# Minibinder edits against a putative bacterial transcriptional regulator

The binder covers a helical patch of aromatic and aliphatic side chains on a putative bacterial transcriptional regulator, along with a neighbouring charged loop.

Target sequence: MNIEKIRKRYIPMSETMFYILFSLQEERHGYAIMQYVRKLTKERIILGAGTIYQSLGKLESDGLIIHVKEIDRKKIYAITDTGEQILLEEAQRIKEIYHIVEGLL

Starting binder, 88 residues: MDAFERAVRAAAERGDEAALRDQLDFAIEMLDLPEPFARRLREVSFDALPRLGSADVSEFFEVEDELARSDDPADYERLIERLARAGR

Modelled complex:
Amino acid sequence: MNIEKIRKRYIPMSETMFYILFSLQEERHGYAIMQYVRKLTKERIILGAGTIYQSLGKLESDGLIIHVKEIDRKKIYAITDTGEQILLEEAQRIKEIYHIVEGLL
Amino acid sequence: MDAFERAVRAAAERGDEAALRDQLDFAIEMLDLPEPFARRLREVSFDALPRLGSADVSEFFEVEDELARSDDPADYERLIERLARAGR
């Protein structure tokens, strides 16, 4: 799939998808993703098994993450170059929004 | 209805054992049980795969929900045995 189709599919990104993709800048399995996002968001976001499973499937199918290895029957994932590019573009979009609303805070 | 449970039920209906194994393996991973219990739960769940029907999927997720809420090894043993008996 080319980058333009990926942009249309993923930008703007749901908050759930953003944090899952963000967490995979390091190698992680499903449970580790849940714990990382939970800690990062100070318990605001506690991802369920189904949400993580479906998100990993979609991200892998579209080439934003890859299955890098399996340890103790746990699939280990990591972000790809394409995934990093999309994550950065979405982060830039969020940064622009932050600067617009900053005066309200 | 939980979209994940619905996906498992759909895989069971079409007899997709590879998909079922992957889905159940992931659900068990997310429970984060001590390894003796996780291993046993996998054994019980995977032994049932060739014959897995709608009632079996419902029973798995009922047991999974109770396991997720418990810290007690005695509950783990009881709940896994409950699932094993349902699959026989």

The patch includes target Y31, M34, A49, I52 and Y53, while target D72, R73, K74 and K75 lie in and beside the loop. The binder's second helix supplies most of the contacts. All structures and binding outcomes here come from a model, and none is measured. Each candidate edits the baseline, meaning the best binder so far.

1. R21Q, Q23L and E29N replace an arginine near target R73, a glutamine against target Y53, and a glutamate hydrogen-bonded to target H29 and the G30 and Y31 backbone. The candidate is predicted to bind worse. It has no reliable pose; the shorter asparagine may miss those hydrogen bonds.

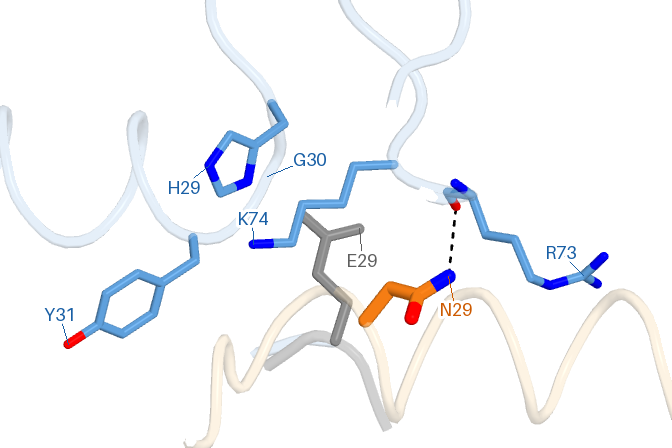
E29N beside target H29, G30, Y31, R73 and K74, with the old side chain gray, the new orange and target residues blue. Only one of the repeated predictions is pictured each time, with dashes for its possible hydrogen bonds; the text counts only contacts that most of the models share.

2. R21K and D25E alter two neighbours of target R73, including its salt-bridge partner D25, while D32I replaces a loop residue hydrogen-bonded to target Y31. Predicted binding is far worse. The model cannot place the binder confidently, possibly because isoleucine cannot make that hydrogen bond.

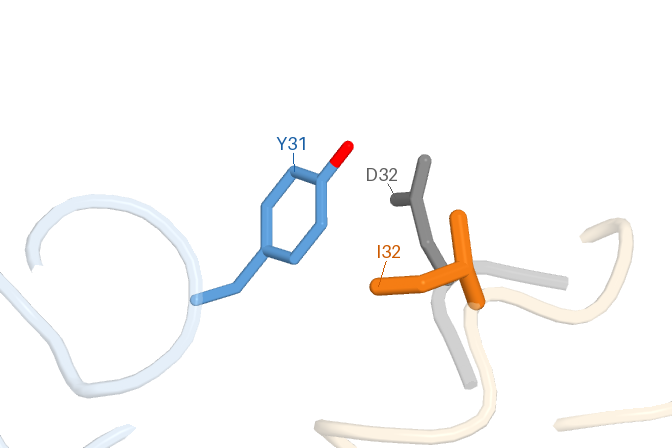
D32I beside target Y31.

3. A3R, F4H and Q23I change an alanine grazing target Q54, a first-helix ring against target G50 and Y53, and another Y53 contact. Together they are predicted to be harmful. The pose is uncertain, and polar histidine may cover this patch less well.

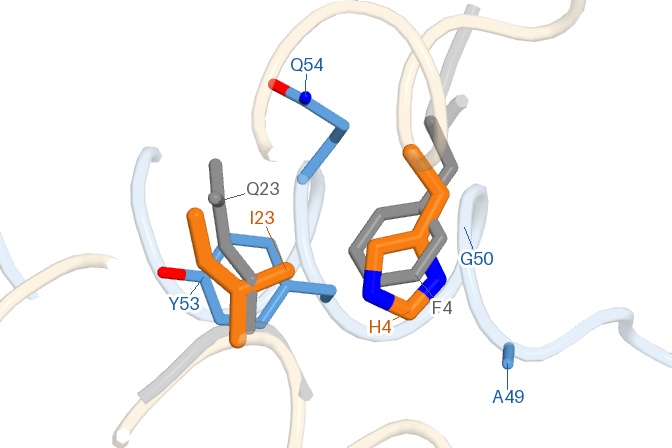
F4H and Q23I near target A49, G50, Y53 and Q54.

4. F4Y, R21F and E29L affect residues beside target Y53, R73 and H29, respectively. By the model, binding is much less likely. No dependable pose emerges, perhaps because leucine lacks the glutamate's hydrogen-bond acceptors.

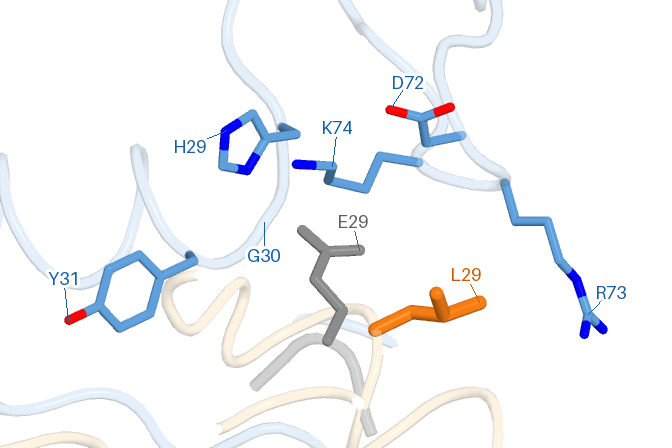
E29L among target H29, G30, Y31 and K74.

5. R21F, near target R73, accompanies D22Y and E29Y. Binder D22 hydrogen-bonds to target Y53 and pairs with target K75, while binder E29 holds the target backbone. The candidate is predicted to bind far worse. Its placement is unresolved; bulky rings probably substitute poorly for these carboxylates.

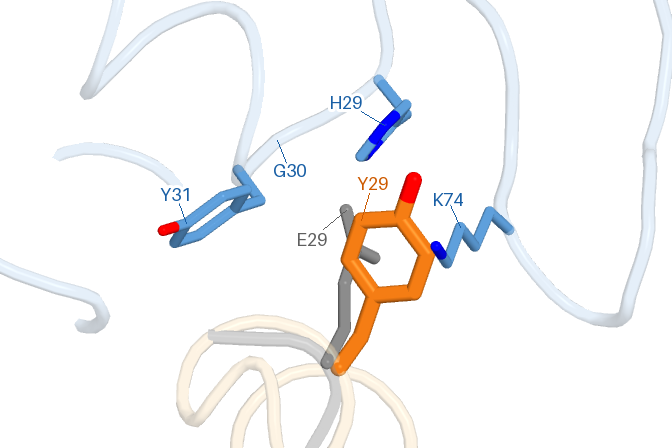
E29Y overlaid on the baseline pose, with target H29, G30, Y31 and K74.

6. A7Q lengthens a first-helix residue that has no stable target contact. The edit is predicted to be helpful and enters the baseline. The glutamine rests against target Y53, and binder F4 now reaches target A49, suggesting fuller coverage of the patch.

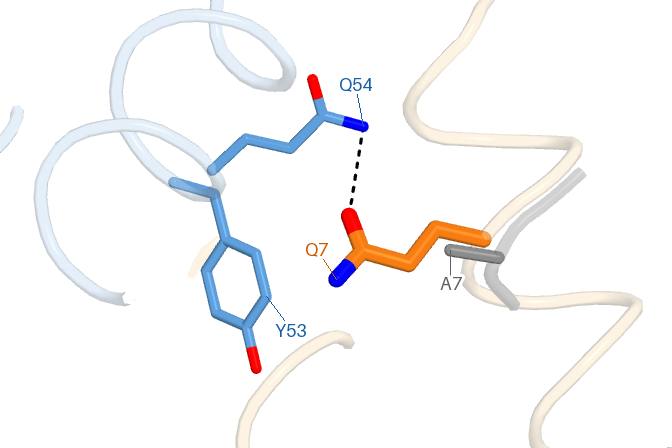
A7Q near target Y53 and Q54.

7. Q23P changes a contact with target Y53, while A38R and S54A change residues without steady contacts. The set is predicted to be harmless but no improvement, so the baseline stays. Binder R38 bonds to target D72, but target Y53 loses its contact with binder Q7 and its hydrogen bond to binder D22. Gains and losses may cancel.

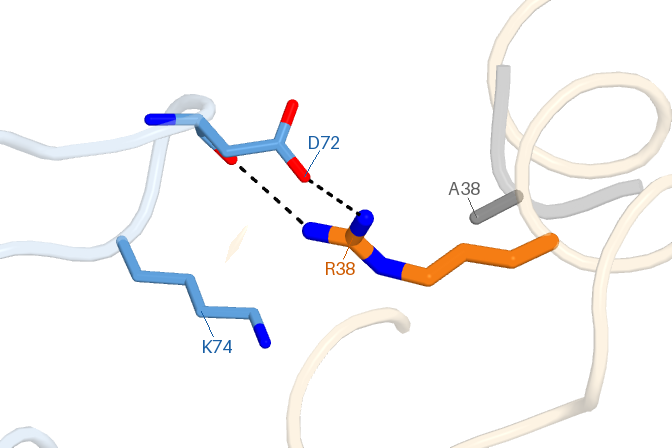
A38R beside target D72 and K74.

8. D22V, Q23S and D32L replace the partner of target K75, a contact with target Y53, and the hydrogen bond to target Y31. They are predicted to be very harmful. The model finds no convincing pose, plausibly because two polar anchors become hydrocarbon.

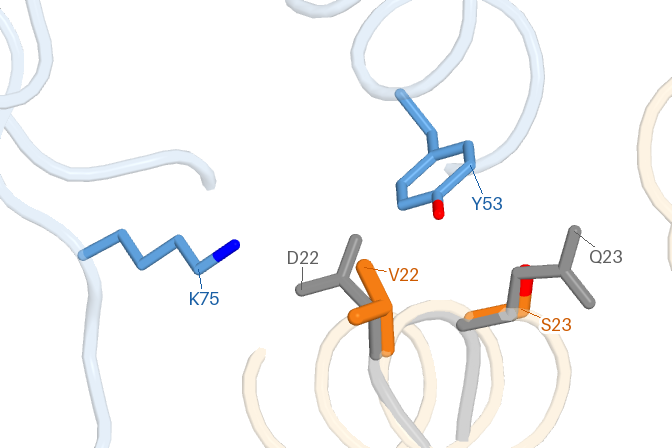
D22V and Q23S overlaid on the baseline pose, with target Y53 and K75.

9. A19Y, R21D and D32Q alter residues that brush target Y53, sit near target R73 and bond to target Y31. This candidate is much less likely to bind, by the model. Without a trustworthy pose, the cause is unclear.

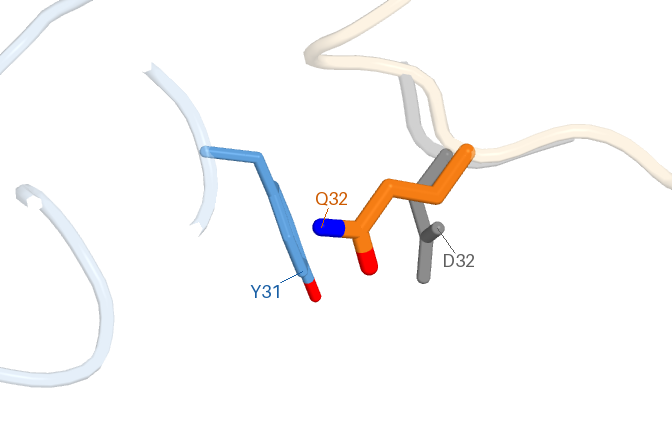
D32Q overlaid on the baseline pose, with target Y31.

10. Q7T, D22S and F26W all change contacts with target Y53; binder F26 also lies against target G30, A49, I52 and L56. Binding is predicted to be far worse. No clear pose results. Tryptophan may be too large, and serine cannot form the salt bridge to target K75.

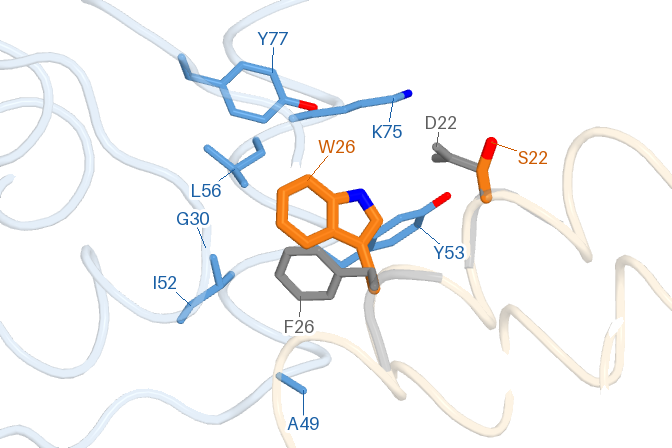
F26W and D22S overlaid on the baseline pose, with target I52, Y53, L56 and K75.

11. A38R, L52N and D65R change third- and fourth-helix residues that lack stable target contacts. The candidate is predicted to bind better and becomes the baseline. Binder R38 hydrogen-bonds to the backbone of target D72, and binder R21 no longer sits near target R73. Either could help, although A38R brings no net gain alongside the edits of candidate 7.

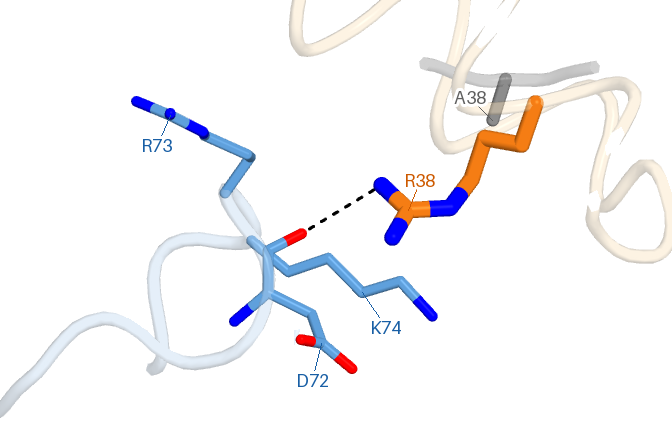
A38R beside target D72, R73 and K74.

12. D22I, F26W and D32P replace the partner of target K75, the ring against target I52 and Y53, and the partner of target Y31. The model predicts much worse binding. The pose is undetermined, with lost polar bonds and crowding both possible causes.

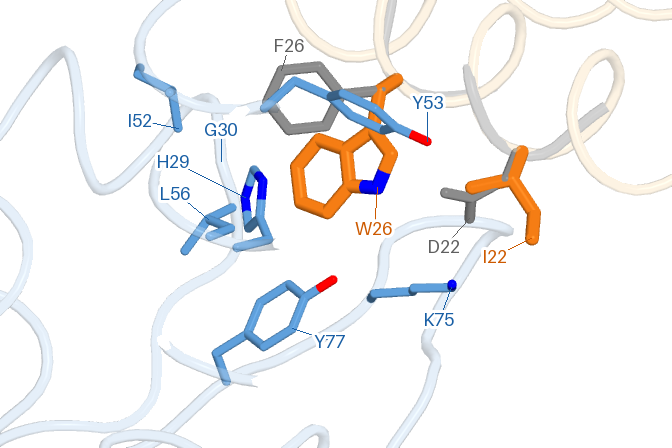
F26W and D22I overlaid on the baseline pose, with target I52, Y53, L56 and K75.

13. E17A and D56S remove acids with no steady target contact, and Q23P replaces the glutamine against target Y53. The combination is predicted to be helpful and is carried forward. Proline keeps that contact, but binder D22 loses its hydrogen bond to target Y53 and binder R21 again approaches target R73. These contacts do not explain the gain.

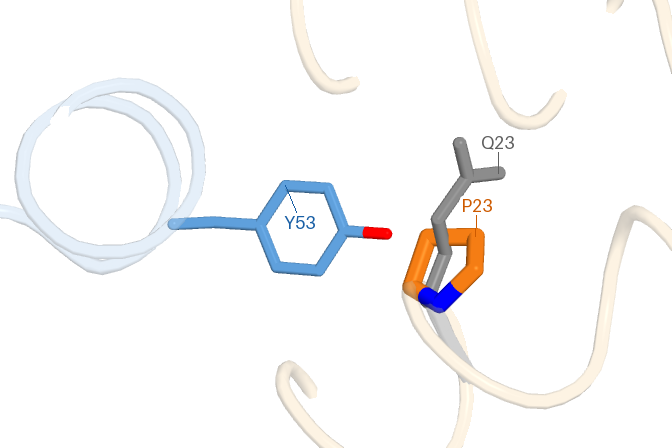
Q23P beside target Y53.

14. D22F alone replaces the aspartate paired with target K75. It is predicted to be very harmful. The ring lies against target Y53 and K75, but the salt bridge disappears, as does the hydrogen bond from binder R38 to target D72. Packing apparently cannot replace charge pairing here.

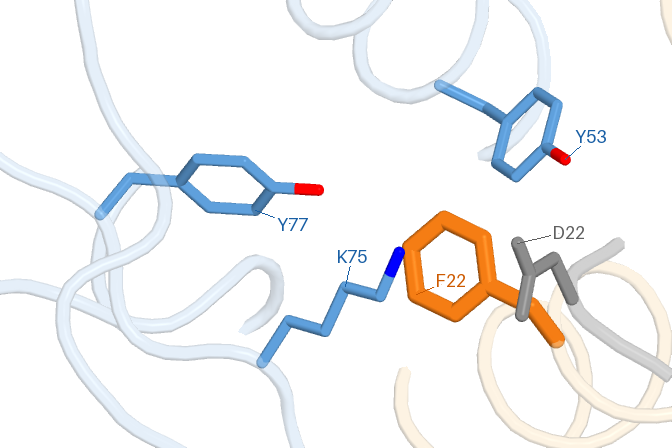
D22F among target Y53, K75 and Y77.

15. D25L, F26L and R42E change an acid paired with target R73, the ring on the hydrophobic patch, and a third-helix arginine also against target R73. Binding is more likely, by the model, and this becomes the baseline. Binder E42 now pairs with target R73, binder L25 leans on it, and binder R39 pairs with target D72. Binder L26 retains only target I52 and Y53. Turning repulsion into attraction plausibly helps, though no edit is isolated.

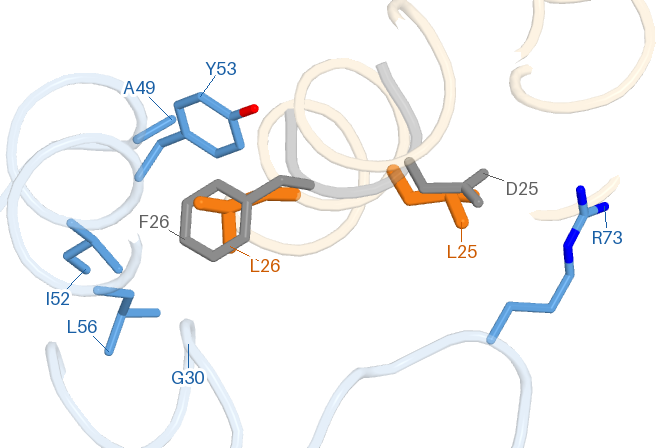
F26L and D25L near target I52, Y53, L56 and R73.

16. L26K, R39K and E42K alter the contact with target I52 and Y53 and the salt bridges to target D72 and R73. Far worse binding is predicted. The binder has no settled placement; lysines would probably bury a charge in the patch and repel target R73.

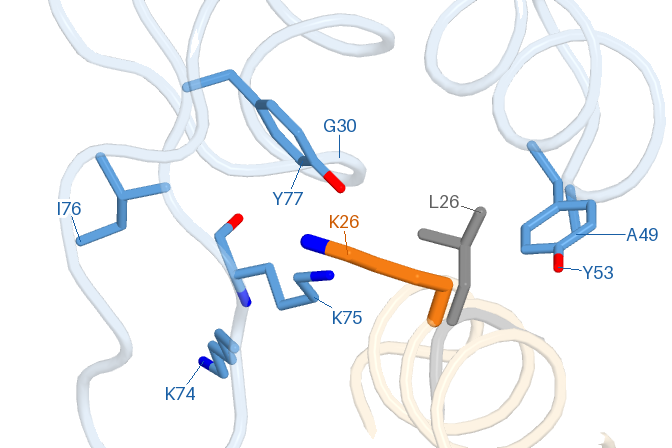
L26K overlaid on the baseline pose, with target G30, A49 and Y53.

17. P23F and L26F enlarge two residues against target Y53, and D32E lengthens the partner of target Y31. The candidate is predicted to bind much worse. Binder F26 regains its earlier contacts, but the pose shifts, and binder E32 exchanges the hydrogen bond for a salt bridge to target K74. The added bulk may displace the helix.

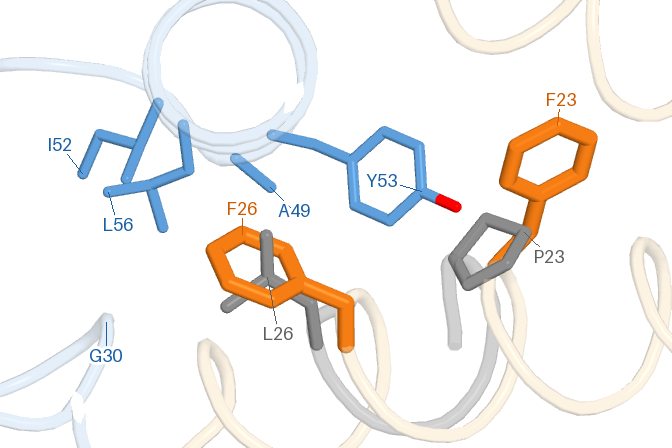
L26F and P23F near target G30, A49, I52, Y53 and L56.

18. L26Y, E29D and R38K change residues that touch target I52 and Y53, hold the target G30 and Y31 backbone, and pair with target D72. They are predicted to be strongly harmful. Binder Y26 misses target I52, binder D29 loses the bond to target G30, and binder K38 makes no lasting contact. Binder D32 also loses its hydrogen bond. Shorter reach at positions 29 and 38 may contribute.

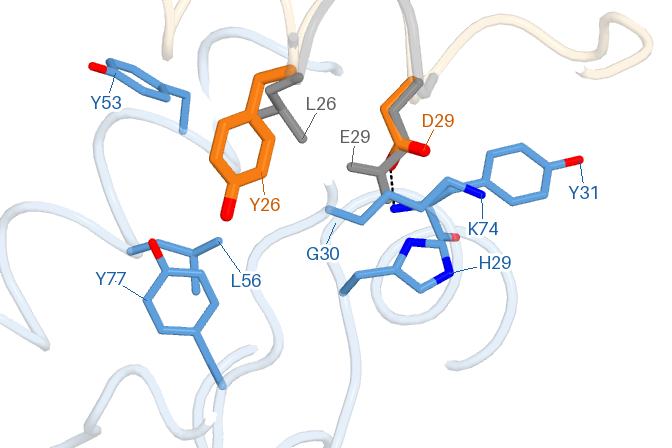
E29D and L26Y among target H29, G30, Y31, Y53 and K74.

The best design is candidate 15, predicted to bind far better than the start. It carries A7Q, E17A, Q23P, D25L, F26L, A38R, R42E, L52N, D56S and D65R.

Final sequence: MDAFERQVRAAAERGDAAALRDPLLLAIEMLDLPEPFRRRLEEVSFDALPRNGSASVSEFFEVERELARSDDPADYERLIERLARAGR

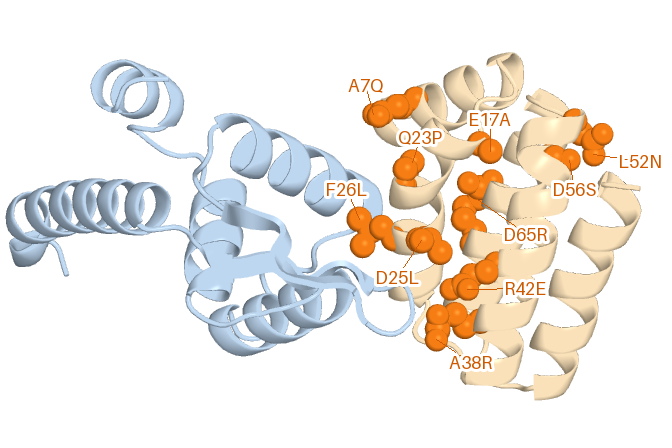
The final complex, with the target pale blue, the binder pale orange and side chains that differ from the start as orange spheres.

On the target's helical patch, the predictions favor nonpolar cover from binder F4, P23, L26 and M30. Glutamine at binder position 7 helps when introduced, although its contact with target Y53 is not a steady part of the final interface. Around the patch, the favored design keeps three acids: D22 for target K75, E29 for target H29 and the adjacent backbone, and D32 for target Y31. At the charged loop, binder R38 and R39 meet target D72, while binder E42 and L25 meet target R73.

The predictions argue against trading those three acids away, placing tryptophan, tyrosine or lysine at binder position 26, enlarging positions 23 and 26 together, or putting a positive charge at position 42. Among these warnings, only the one for D22 rests on an isolated edit; the others are inferred from combinations.